# Changing a minibinder against a Rhodococcus DUF7574 protein

The target is a DUF7574 domain-containing protein from the Rhodococcus erythropolis group, and the sequence used here may be just one domain of it.

Target sequence: MSNIYYEPEAFGLRTVGELDLGGGYDFDKFVIWQDNGTGHLWYAEDRGCSCPSPFENISFANGMTEIHTPQQLIDAVAAWRNDDDRYCGSAEDGLEGEAGQLIVKAREIATFSNELPGGGA

The site spans two helical stretches of the target, Pro70 to Asn82 and Glu96 to Arg107, along with loop residues such as Glu92, Asp93, Phe112 and Glu115. The binder is a 91-residue minibinder that meets it with its second and third helices.

Starting binder: SLSKKERKLAKLEATLEFLKEEKEKLKTESAESTMLDIYGFMFKQGDKDLAKAAEKGNELFKNSGDLGLTPEEVIEEMEKMVEKLIEKAKQ

All structures and outcomes here come from prediction, so every effect on binding is an informed guess and none has been measured. Each variant is compared with its parent, the best design up to that point.

## E32N and Y39R

On the binder's second helix, Glu32 has no steady partner, while Tyr39 rests against target Ile74. The variant underperforms badly in silico. It docks differently, and neither new residue holds a contact. A charged arginine probably suits the hydrophobic Ile74 poorly, but either change could be responsible.

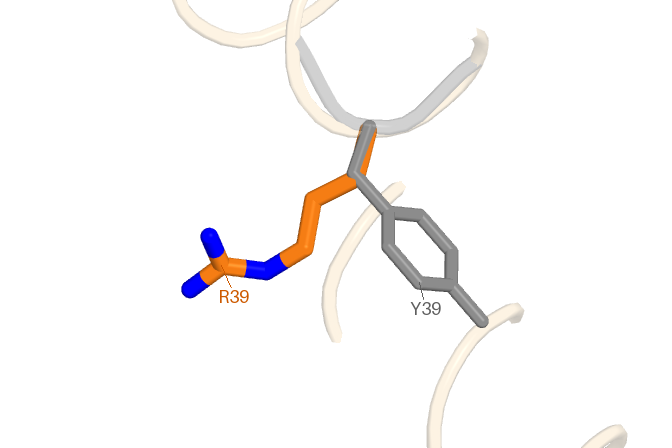
Y39R with the old binder laid onto the new pose and no target residue near enough to draw; close-ups show old side chains in gray, new ones in orange and target residues in blue. These views use one predicted model apiece and draw its polar contacts as dashes; the text goes by what most predictions agree on, which may be fewer bonds.

## E32K

This change reverses the charge of binder Glu32, which has no lasting contact in the parent. In silico, the variant underperforms by a wide margin, and its placement on the target becomes uncertain. The contacts do not explain why.

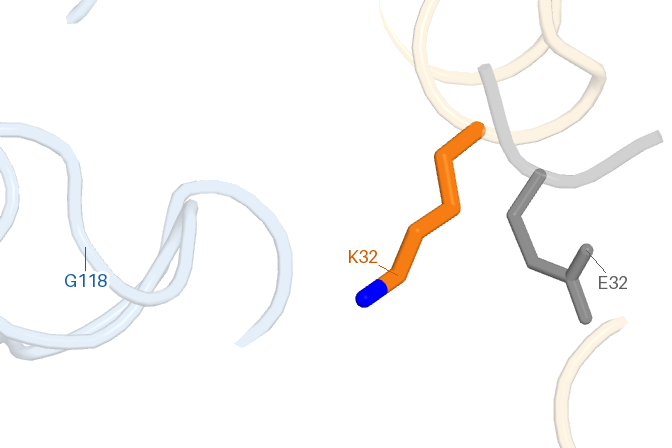
E32K with target Gly118.

## Y39F

Binder Tyr39, lying against target Ile74, loses its hydroxyl. The variant strongly outperforms the starting design in silico and becomes the parent.

Phe39 touches both Ile74 and Ile103 of the target, and a purely hydrophobic ring likely fits better between these branched side chains. The pose also shifts. Binder Glu32 now meets target Pro70 and Gln71, while binder Phe43 leaves Ile74 and Gly100, and binder Leu36 gives up a backbone hydrogen bond to Arg107.

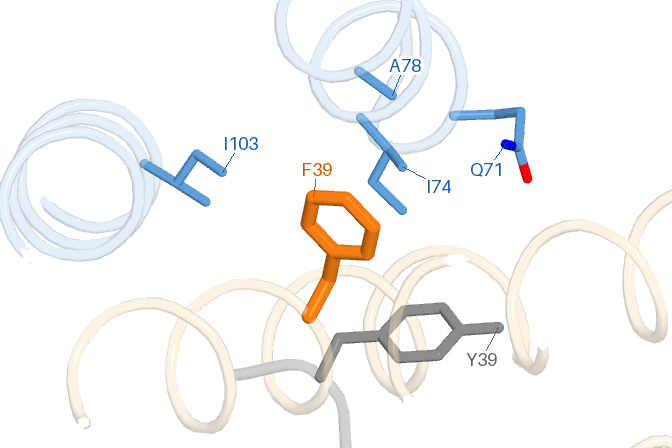
Y39F with target Gln71, Ile74, Ala78 and Ile103.

## K44A

Binder Lys44, on the second helix, sits against target Gly100. Trimming it to alanine leaves performance in silico about level, so the parent stays. Ala44 still touches Gly100, though binder Phe61 loses contact with target Gln71. The lysine's long, charged end appears to add little.

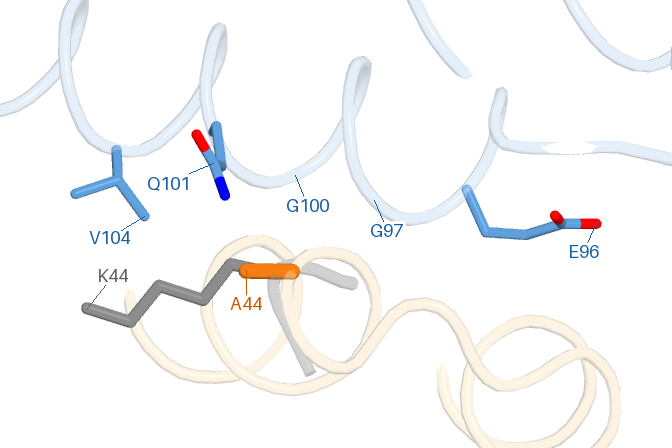
K44A with target Glu96, Gly97, Gly100, Gln101 and Val104.

## F41Y and N58H

Binder Phe41 only grazes target Val104. Asn58, on the binder's third helix, hydrogen-bonds to target Gln71 and lies against Ile74. The pair underperforms heavily in silico, with no reliable docking arrangement. Histidine may be a poor match for the small polar niche at position 58, although the added hydroxyl at 41 cannot be ruled out.

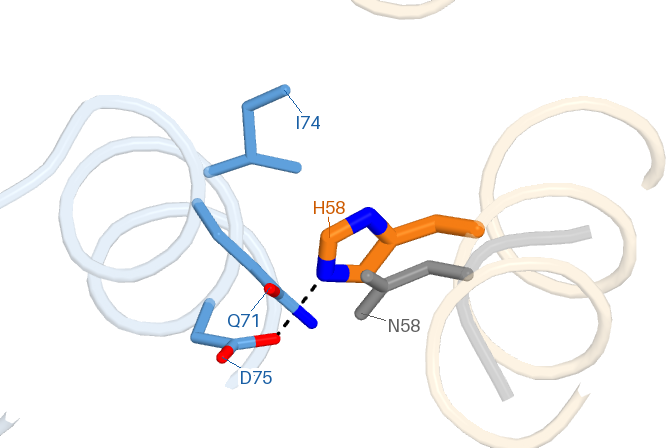
N58H with target Gln71, Ile74 and Asp75.

## G40N

Binder Gly40 lightly brushes target Gly100, Ile103 and Val104. With asparagine there, the variant falls far short of the parent in silico. Asn40 reaches target Arg107 and the pose shifts, restoring the earlier contacts of binder Leu36 and Phe43 while pulling Glu32 off Pro70 and Gln71. The helices probably approach too closely here to admit this side chain.

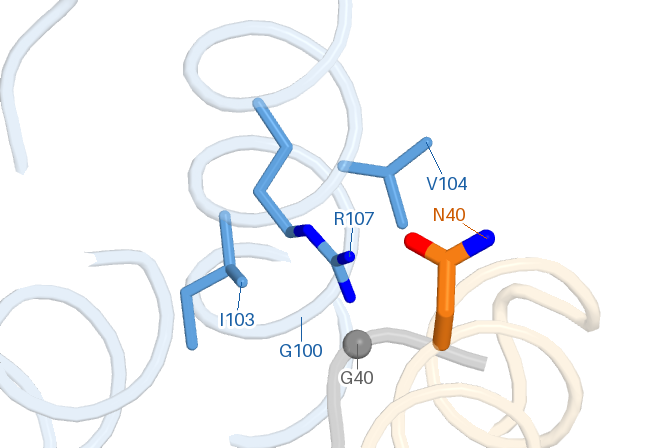
G40N with target Gly100, Ile103, Val104 and Arg107.

## S33N and D37L

On the binder's second helix, Ser33 hydrogen-bonds to target Glu115, and Asp37 forms a salt bridge with target Arg107. Together the changes underperform sharply in silico. Asn33 hydrogen-bonds to Arg107, but Leu37 hardly reaches it, and binder Glu32 and Phe61 both leave target Gln71. Losing the charge pair is a plausible cause, though neither change is tested alone.

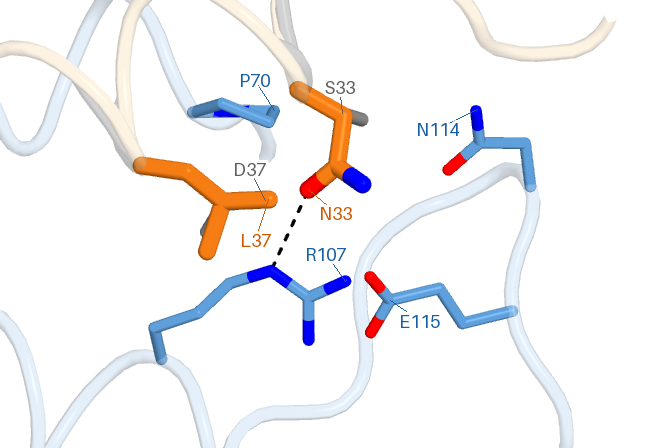
S33N and D37L with target Pro70, Arg107, Asn114 and Glu115.

## K48H and N58D

Binder Lys48, on the third helix, hydrogen-bonds to the backbone of target Glu92 and forms salt bridges with Asp93 and Glu96. Binder Asn58 contacts Gln71 and Ile74. In silico this variant greatly underperforms, and no dependable pose emerges. Histidine is shorter than lysine and mostly neutral, while Asp58 would bring negative charge near target Asp75. Either could hurt on this acidic surface.

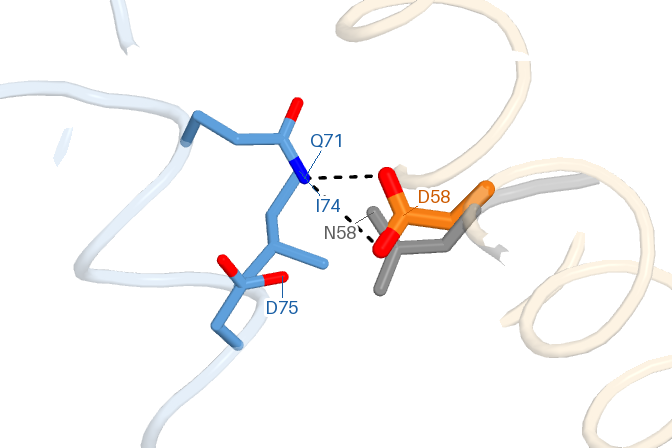
N58D with target Gln71, Ile74 and Asp75.

## F43N

Binder Phe43 leans on target Arg81 and Glu96, and its backbone hydrogen-bonds to that of Gly97. Asparagine in its place underperforms severely in silico. Asn43 keeps no steady contact, binder Glu55 loses its salt bridge to Arg81, and contacts with target Gln71 thin out. The position seems to need more nonpolar bulk than a small amide offers.

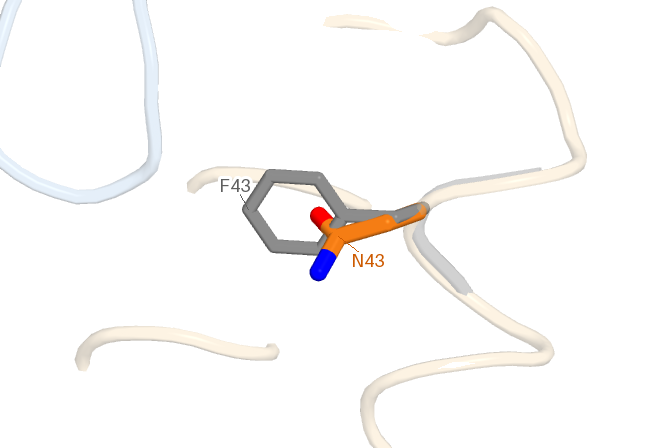
F43N with the old binder laid onto the new pose, where no target residue is close enough to draw.

## E55H

On the binder's third helix, Glu55 forms a salt bridge with target Arg81 and a hydrogen bond with Asn82. The histidine variant underperforms the parent by a long way in silico and cannot be placed with confidence. Histidine has no negative charge to offer Arg81, which is the likely reason.

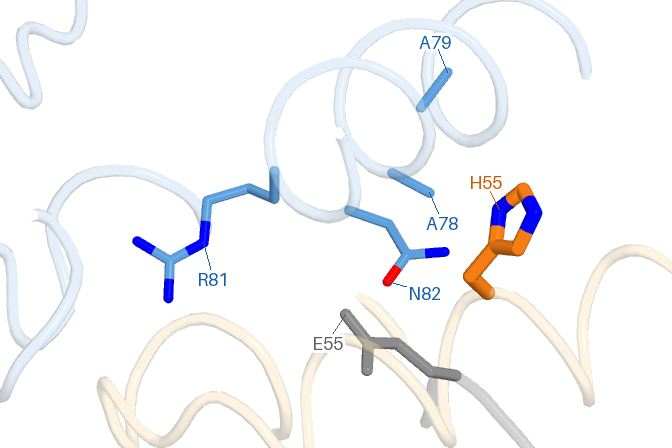
E55H with target Ala78, Ala79, Arg81 and Asn82.

## K48I and N58L

Both changes introduce hydrophobic side chains, replacing binder Lys48 at the target's acidic Glu92, Asp93 and Glu96, and binder Asn58 at Gln71 and Ile74. The variant underperforms drastically in silico, leaving the pose unresolved. Neither new side chain can hydrogen-bond or pair with a charge, which may explain the loss, but their separate effects are unknown.

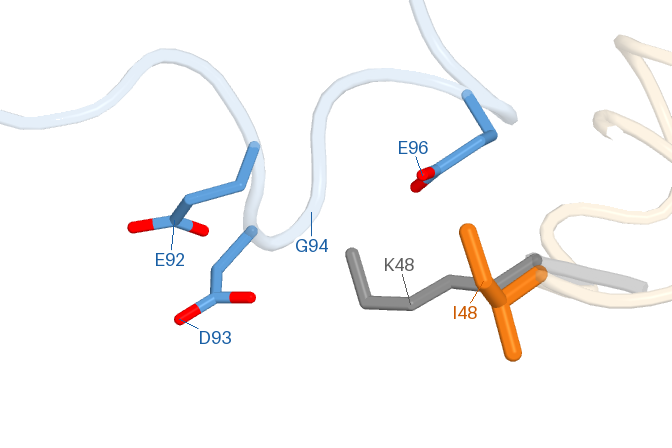
K48I, with the variant laid onto the parent's pose, beside target Glu92, Asp93, Gly94 and Glu96.

## F43Y and E55D

Binder Phe43 contacts target Arg81, Glu96 and Gly97, while binder Glu55 engages Arg81 and Asn82. The variant roughly matches the parent in silico and is not carried forward. Tyr43 hydrogen-bonds to Arg81 and touches Ala99, and Asp55 keeps both the salt bridge and the hydrogen bond. Preserving bulk at 43 and charge at 55 seems sufficient, although opposing effects could be cancelling.

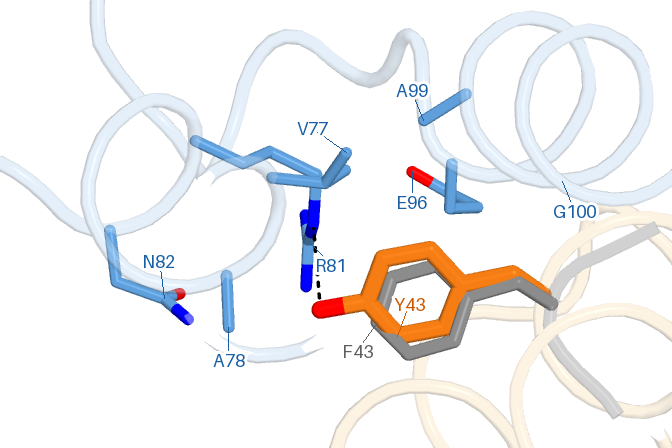
F43Y with target Val77, Ala78, Arg81, Asn82, Glu96, Ala99 and Gly100.

## E32V

In the current parent, binder Glu32 lies against target Pro70 and Gln71 and hydrogen-bonds to the Gln71 backbone. Valine underperforms it markedly in silico. Val32 still touches both residues, but the hydrogen bond is gone and binder Leu36 loses target Ile103. Valine's modest helix propensity may contribute, though the contacts leave the cause unclear.

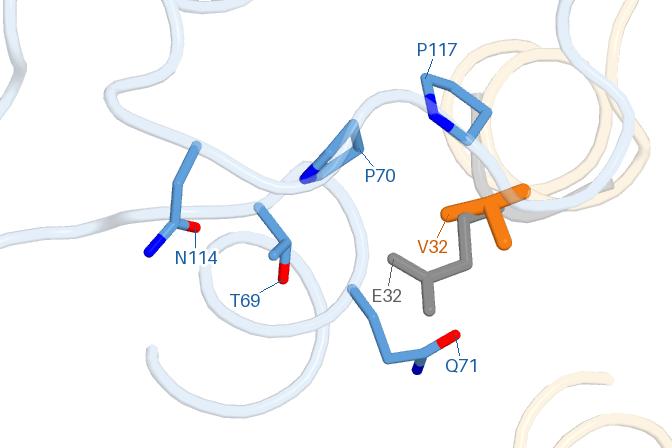
E32V with target Thr69, Pro70, Gln71, Asn114 and Pro117.

## E32L

Leucine, which favors helices, now replaces the same binder glutamate beside target Pro70 and Gln71. This variant also underperforms by a large margin in silico, and its docking is uncertain. Helix propensity therefore cannot be the whole explanation. Lysine, valine and leucine all lack the negative charge, which may be what matters.

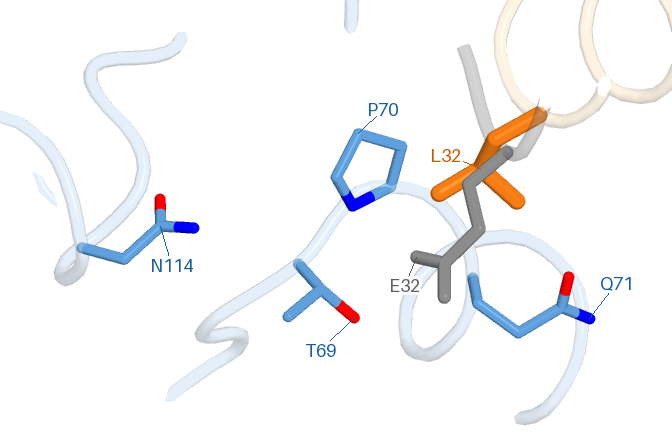
E32L with target Thr69, Pro70, Gln71 and Asn114.

## S33I and F43L

Binder Ser33 hydrogen-bonds to target Glu115, and binder Phe43 contacts Arg81, Glu96 and Gly97. The variant outperforms the parent in silico, and both changes are carried forward.

Ile33 trades the hydrogen bond for contact with target Pro70, Arg107 and Phe112. Leu43 nestles against Glu96 and Ala99 and keeps the backbone bond to Gly97. Broader hydrophobic contact plausibly explains the gain, but neither change can be credited alone. Binder Lys44 gains target Gln101, while Glu32 and Phe61 leave Gln71, so the glutamate's hydrogen bond is apparently dispensable in this setting.

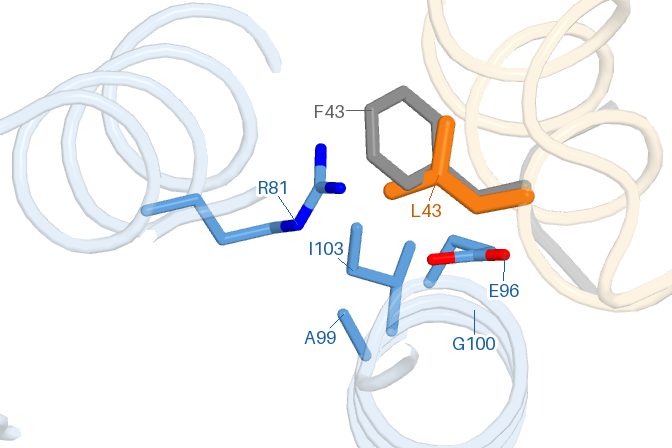
F43L with target Arg81, Glu96, Ala99, Gly100 and Ile103.

## L36F

Binder Leu36 sits amid target Pro70, Leu73, Ile74, Ile103, Arg107 and Phe112. Enlarging it to phenylalanine gives a variant that underperforms in silico. Phe36 keeps these neighbors except Phe112, and binder Ile33 loses Arg107 and Phe112. The larger ring probably props this end of the helix away from the target.

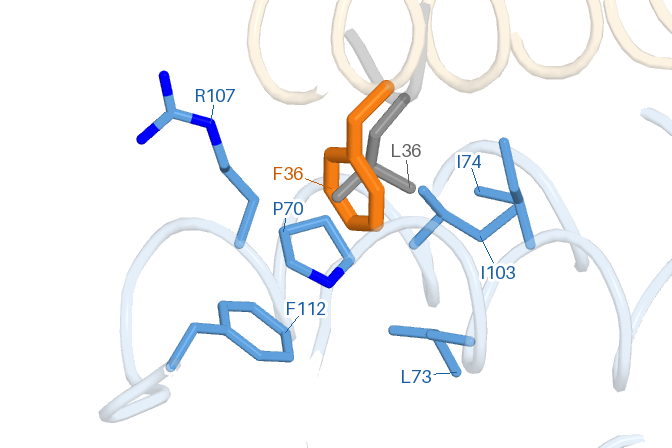
L36F with target Pro70, Leu73, Ile74, Ile103, Arg107 and Phe112.

## The final design

The best design carries S33I, Y39F and F43L. It far outperforms the start in silico, and its interface is predicted with confidence.

Final binder: SLSKKERKLAKLEATLEFLKEEKEKLKTESAEITMLDIFGFMLKQGDKDLAKAAEKGNELFKNSGDLGLTPEEVIEEMEKMVEKLIEKAKQ

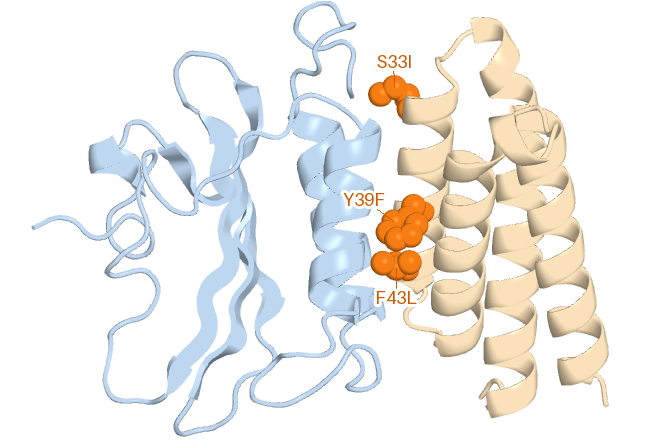
The final complex, with the target in pale blue, the binder in pale orange and side chains that differ from the start as orange spheres.

## What this target wants from a binder

The predictions favor a hydrophobic face on the binder's second helix: Ile33 against target Pro70 and Phe112, Leu36 in the adjoining pocket, Phe39 against Ile74 and Ile103, and a sizable, largely nonpolar residue such as leucine at 43. They favor keeping Gly40, whereas position 44 tolerates alanine.

Around that face, they favor matched polar partners: an acid at binder position 55 for target Arg81, Asp37 for Arg107, Lys48 for the Glu92 backbone and Glu96, and Asn58 for Gln71. The support for those at 37, 48 and 58 comes only from paired changes. Binder Glu32 is best retained, though its role remains unexplained.

The models argue against a bulkier ring at 36, a hydroxyl on the ring at 39, asparagine at 40 or 43, and stripping the charges that complement the target.